# Editing a minibinder against an MPN domain protein

The target is an MPN domain-containing protein from Sphingomonadales.

Target sequence: MQVMLSSALHAQMLALAEVAHPHECCGLLFGDDGAIRRMQPVANVSDTPDRAFEIDPAALIAAERAMRQGGERLIGHYHSHPNGRAEPSPCDAASAAADGRLWLVIAGRAITGWRAQSAGALLGRFDPVDLVLAD

Starting binder sequence: SNNRGRKLEFTVKIIKDDGDLNITLKIGDWEKKARVLAPVTTESIEEAAKELIDAVQAAIDAGEEAVSNLEADDLEVIEDYLIGFMRRVAFRR

Every structure and outcome here is a model's prediction, and none is an experimental result.

## 1. Asp73 to Val

Each variant is compared with the template, the best design so far, which at first is the starting binder. Asp73, in the binder's second helix, lies against the target's Arg68 and forms a salt bridge with it. Modeling suggests that with Val here, the binder loses much of its affinity.

The variant has no reliable bound position, and the edit is dropped. Val is uncharged and sits poorly in helices, so it may cost both a salt bridge and some helix stability.

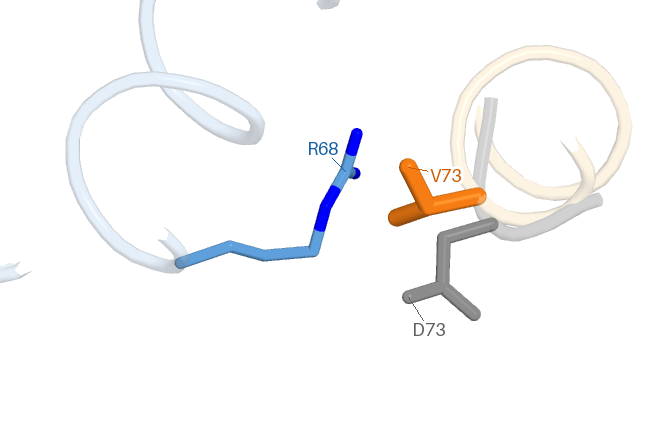
Asp73 to Val is overlaid on the template's pose beside target Arg68, with the old side chain in gray, the new one in orange and the target in blue. Here and below, any dashes link polar atoms that lie close in one sampled model; only those that persist from model to model count as bonds in the text.

## 2. Arg92 to Tyr

Arg92, in the binder's tail just past the second helix, hydrogen bonds to Thr48 in a target loop. Once Tyr is in the sequence, affinity is expected to be far lower.

The model cannot place this binder with confidence, so Arg92 stays. Tyr can also form hydrogen bonds, but its rigid, neutral ring is probably a poor substitute for a flexible, charged side chain.

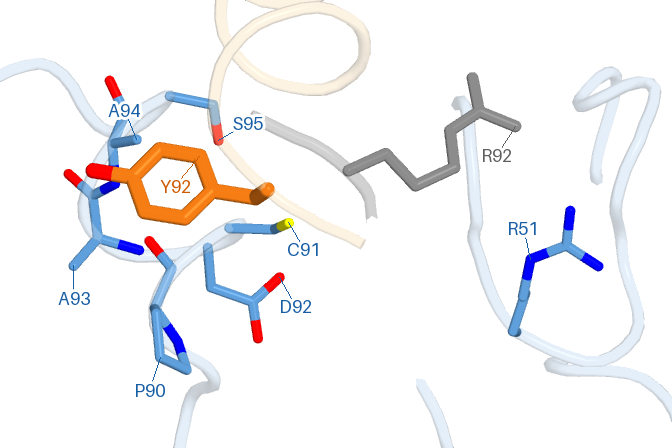
Arg92 to Tyr is overlaid on the template's pose, with target Arg51 and Pro90 through Ser95.

## 3. Asp73 to Glu and Arg92 to Asn

This variant lengthens the acid that pairs with target Arg68 and shortens the side chain that reaches target Thr48. Predicted binding after the two edits is sharply reduced.

No dependable complex emerges, and neither edit is kept. Glu preserves a charge while Asn removes one, but their effects cannot be separated here.

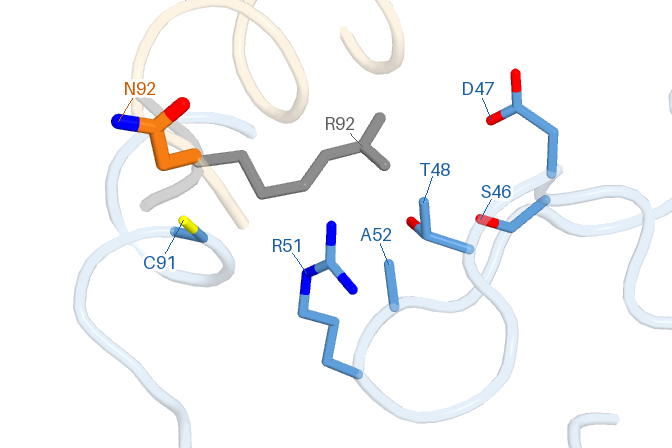
Arg92 to Asn is overlaid on the template's pose near target residues including Asp47, Thr48 and Arg51.

## 4. Asp74 to Trp

Asp74, in the binder's second helix, rests against target Arg65 and forms salt bridges with both Arg65 and Arg68. With Trp in its place, computed binding is much weaker.

The binder's placement becomes uncertain, and the template stands. A bulky, neutral ring likely suits the two arginines far less than a small acid that can pair with both.

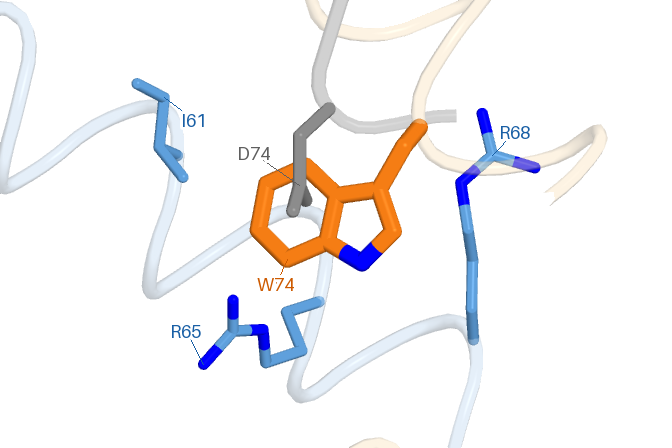
Asp74 to Trp is shown with target Ile61, Arg65 and Arg68.

## 5. Val12 to Leu

Val12 lies in the binder's first strand and makes no lasting contact with the target. The Leu variant ranks far below the template in predicted affinity.

It yields no convincing complex and is set aside. The contacts do not explain this, though a larger side chain that favors strands less may disturb the binder's own fold.

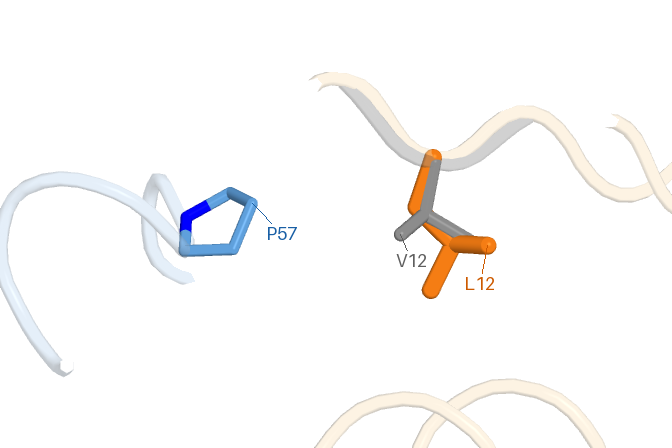
Val12 to Leu is overlaid on the template's pose, with target Pro57.

## 6. Arg88 to Lys

Arg88, late in the binder's second helix, touches target Glu54, Cys91 and Ser95, making a salt bridge to Glu54 and a hydrogen bond to Ser95. The Lys variant is predicted to gain affinity.

Lys88 keeps all three neighbors and the salt bridge, but its hydrogen bond goes to the backbone of target Phe53. Binder Phe91 also gains contacts with target Pro90 and Cys91. The smaller charged tip may let this end of the helix fit more closely. This variant becomes the template.

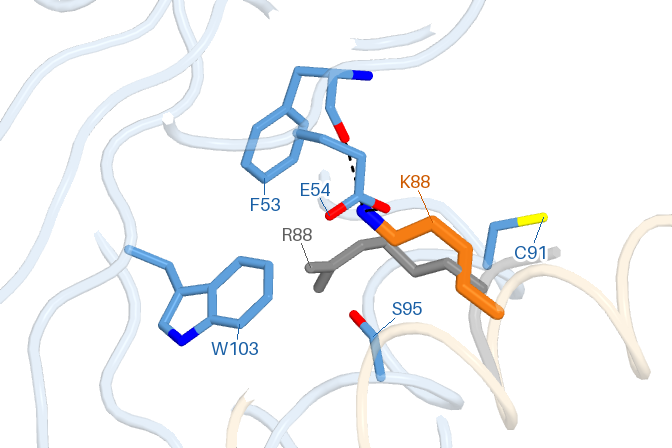
Arg88 to Lys is shown with target Phe53, Glu54, Cys91, Ser95 and Trp103.

## 7. Arg93 to Gln

Arg93, the binder's last residue, has no consistent partner on the target. Modeling suggests that changing it to Gln raises affinity.

Gln93 has no regular partner either, although binder Asp74 now touches target Ile61. The contacts offer no direct explanation, but shedding an unpaired positive charge may help. The edit is carried forward.

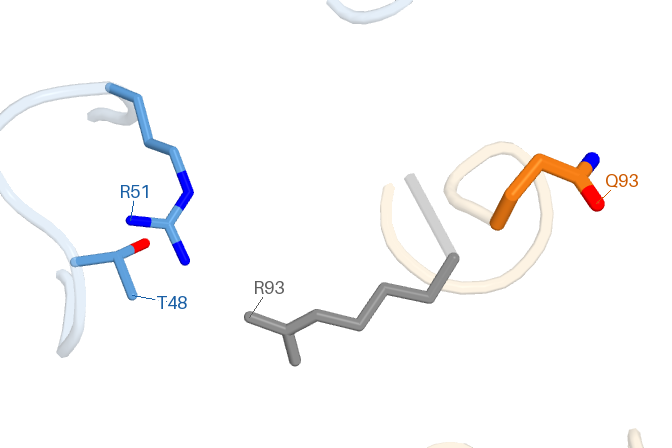
Arg93 to Gln is shown with target Thr48 and Arg51.

## 8. Asp74 to Trp

The same edit returns on a template carrying Lys88 and Gln93. Here binder Asp74 touches target Ile61 as well as bridging Arg65 and Arg68. Once Trp replaces it, expected affinity is far lower.

Again the model finds no trustworthy arrangement, and Asp74 stays. The edits at the binder's far end apparently cannot make up for losing this acid.

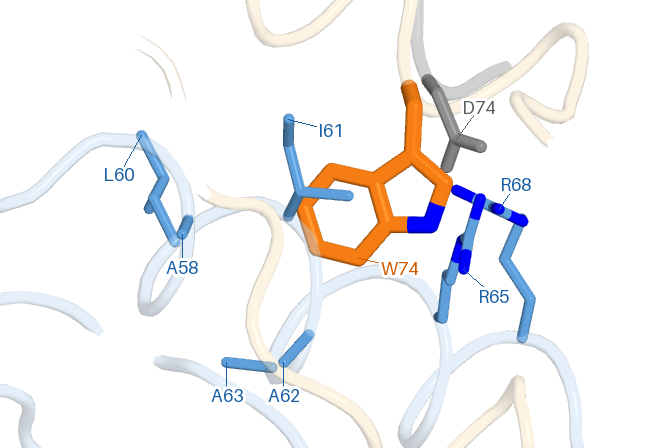
Asp74 to Trp is overlaid on the template's pose near target residues including Ile61, Arg65 and Arg68.

## 9. Val77 to Phe and Lys88 to Met

Val77, in the binder's second helix, sits against Leu60 and Glu64 on a target helix. Binder Lys88 bonds to target Glu54 and the Phe53 backbone. Modeled binding after both edits is greatly reduced.

The bound position is unresolved, and both are discarded. Phe may crowd the space between the helices, and Met cannot form a salt bridge, so either or both could be responsible.

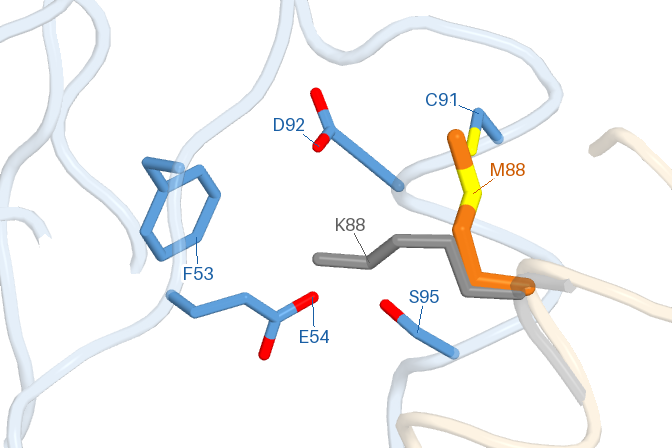
Lys88 to Met is overlaid on the template's pose, with target Phe53, Glu54, Cys91, Asp92 and Ser95.

## 10. Lys88 to Trp

Besides bonding to target Phe53 and Glu54, binder Lys88 lies against target Cys91 and Ser95. With Trp here, predicted binding is much weaker.

No reliable contacts can be read from this model, and Lys88 remains. Trp removes the charge that complements Glu54 and is probably too broad for the site.

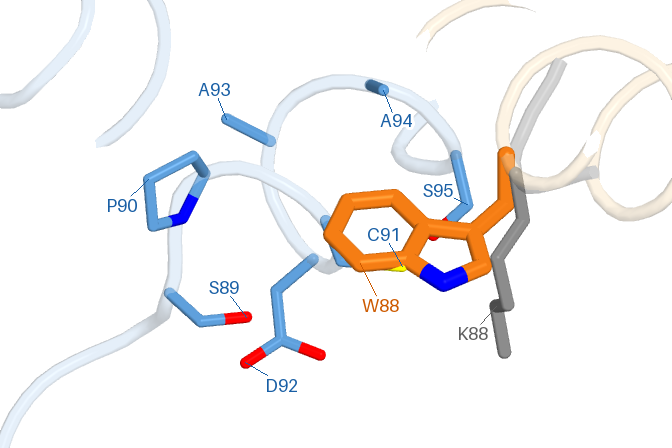
Lys88 to Trp is overlaid on the template's pose, with target Ser89 through Ser95.

## 11. Glu71 to Asp

Glu71, in the loop before the binder's second helix, forms a salt bridge with target Arg68. The Asp variant ranks above the template in computed affinity.

Asp71 keeps the bridge, while binder Asp74 loses its contact with target Ile61. An acid one carbon shorter may give up less freedom of movement to make the same pairing. Asp71 joins the template.

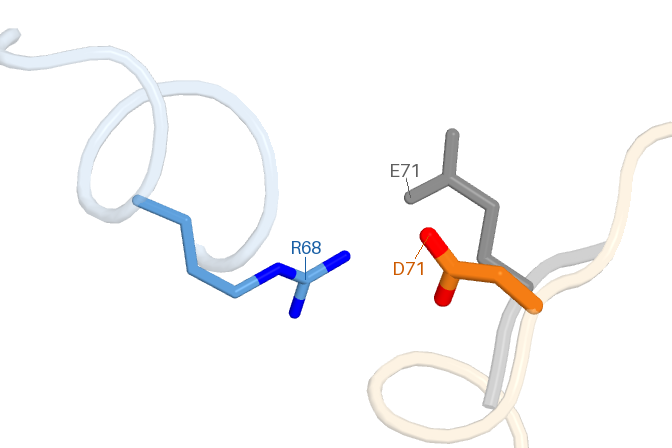
Glu71 to Asp is shown with target Arg68.

## 12. Arg92 to Leu

This edit replaces the binder's hydrogen bond donor to target Thr48 with a hydrocarbon side chain. The Leu variant is predicted to lose much of its affinity.

It cannot be placed reliably and is dropped. Tyr, Leu and Asn (the last in a double edit) have all fared badly here, which suggests that Arg's charge or reach matters.

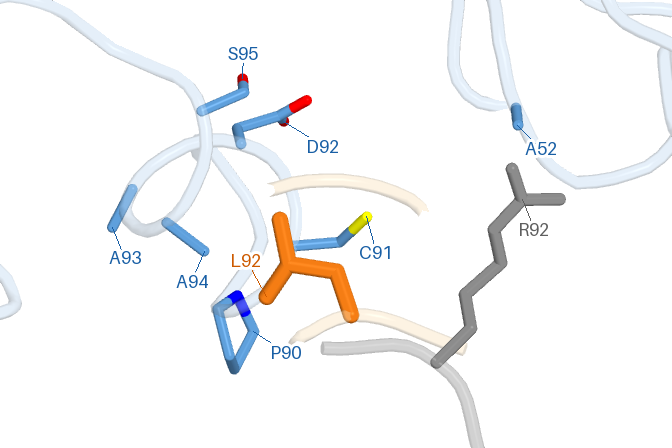
Arg92 to Leu is overlaid on the template's pose, with target Ala52 and Pro90 through Ser95.

## 13. Lys88 to Met

Met is now the only edit, replacing the binder Lys that bonds to target Glu54 and the Phe53 backbone. Modeling suggests a large loss of affinity.

The complex is poorly defined, and the template keeps Lys88. Met is close to Lys in size, so the missing charge and hydrogen bond are the likely cause. This edit could account for variant 9 by itself, which leaves the effect of Val77 to Phe unknown.

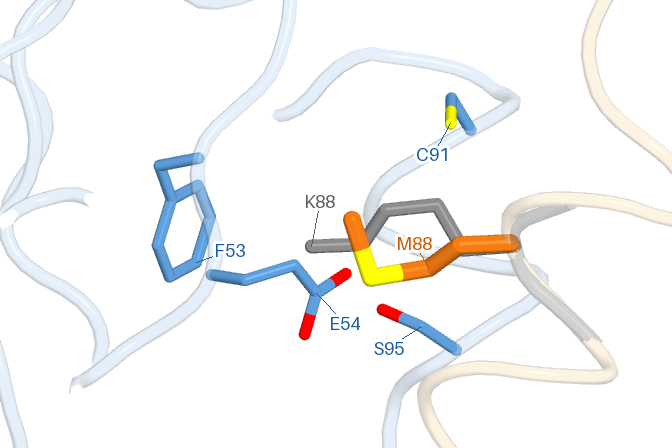
Lys88 to Met is overlaid on the template's pose, with target Phe53, Glu54, Cys91 and Ser95.

## 14. Ile78 to Leu

Ile78, in the binder's second helix, makes a hydrophobic contact with target Ile61. Once Leu is in the sequence, affinity is expected to be higher.

Leu78 itself has no persistent target contact. Binder Lys13 gains a salt bridge to target Asp47, and binder Asp74 touches Ile61 again. Meanwhile, binder Leu8 loses Ile61, and Lys88 loses its packing against target Glu54 while keeping the salt bridge. Leu favors helices more than Ile does, so the benefit may come from a steadier or better seated helix. The edit is kept.

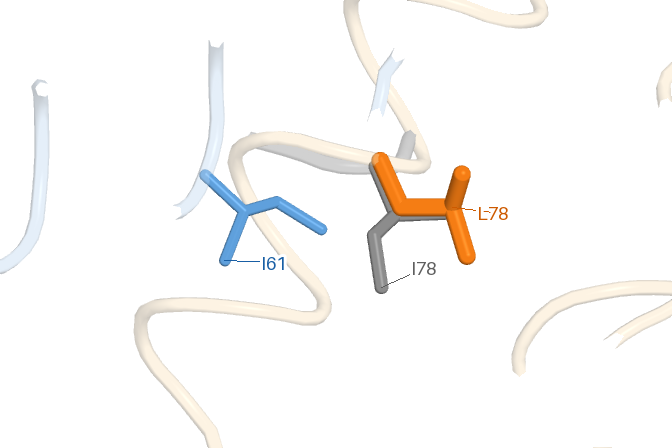
Ile78 to Leu is shown with target Ile61.

## 15. Phe10 to Ile and Phe91 to Thr

Phe10, in the binder's first strand, covers target Pro57, Ala58 and Ile61. Phe91, at the end of its second helix, meets target Pro90, Cys91 and Ala94. Predicted binding improves after the two edits.

Ile10 touches only Pro57, and Thr91 keeps Cys91 and Ala94. Binder Leu8 regains target Ile61, while target Glu54 recovers its packing with Lys88 and gains a salt bridge from Arg92. Smaller side chains may let their neighbors settle closer, though neither edit can be credited alone. Both enter the template.

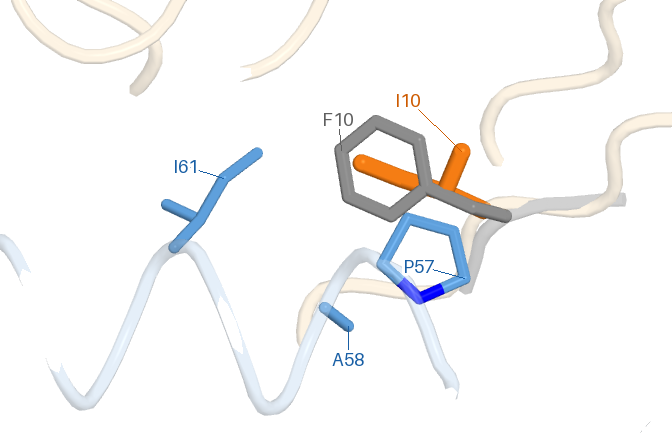
Phe10 to Ile is shown with target Pro57, Ala58 and Ile61.

## 16. Asp74 to Gln

Binder Asp74 touches target Ile61 and pairs with the charges of Arg65 and Arg68. With Gln here, computed binding is much weaker.

Gln74 still touches Ile61 and hydrogen bonds to Arg65, but both salt bridges disappear, as does the one from binder Asp71 to Arg68. Binder Thr91 loses target Cys91, and binder Tyr81 gains target Leu60. Together with the Trp variants, this suggests that the site needs a negative charge and that polarity alone is too little. Asp74 stays.

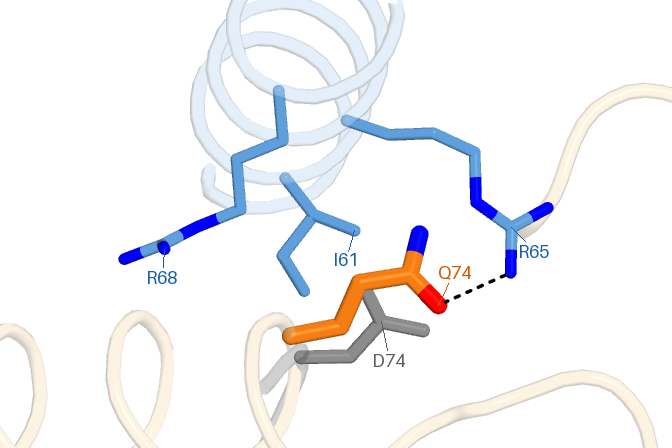
Asp74 to Gln is shown with target Ile61, Arg65 and Arg68.

## What this target wants from a binder

Variant 15 is the best of the series and ranks far above the start in predicted binding. It carries Phe10 to Ile, Glu71 to Asp, Ile78 to Leu, Arg88 to Lys, Phe91 to Thr and Arg93 to Gln.

Final binder sequence: SNNRGRKLEITVKIIKDDGDLNITLKIGDWEKKARVLAPVTTESIEEAAKELIDAVQAAIDAGEEAVSNLDADDLEVLEDYLIGFMRKVATRQ

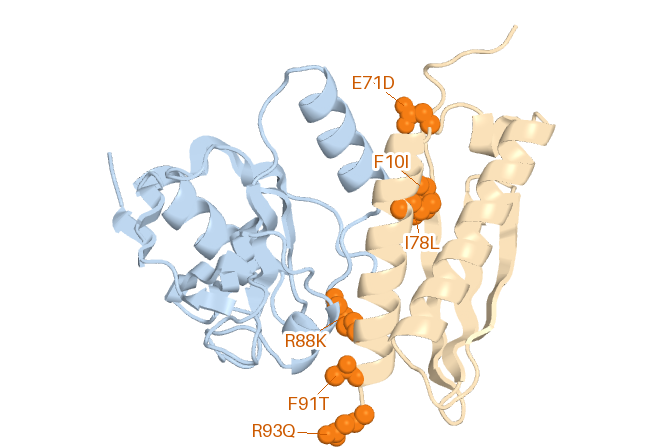
The final complex is shown with the target in pale blue, the binder in pale orange and the side chains that differ from the start as orange spheres.

The predictions favor a binder helix with acids at one end, a mostly hydrophobic middle and positive charges at the other end. At the acidic end, binder Asp71, Asp73 and Asp74 surround target Arg68. Asp74 also pairs with target Arg65, which receives a backbone hydrogen bond from binder Asn69.

In the middle, binder Leu8, Ile10, Val77 and Tyr81 cover the target patch around Pro57, Ala58, Leu60 and Ile61, and Tyr81 hydrogen bonds to the backbone of target Ile55. None of these four is edited alone, so their roles are inferred mainly from contacts. Nearby, the models prefer Leu to Ile at binder position 78, and Val to Leu at 12.

At the basic end, binder Lys88 and Arg92 pair with target Glu54, and binder Phe85 rests against it. Position 88 appears to need a positive charge, with Lys preferred to Arg, while position 93 does better with Gln than with an unpaired Arg.

The predictions weigh most clearly against putting neutral side chains at binder positions 73, 74, 88 or 92. They also give no support to adding aromatic bulk, although every such variant removes a charge as well. They favor keeping the charge pairs and making modest changes of length and shape in and around them.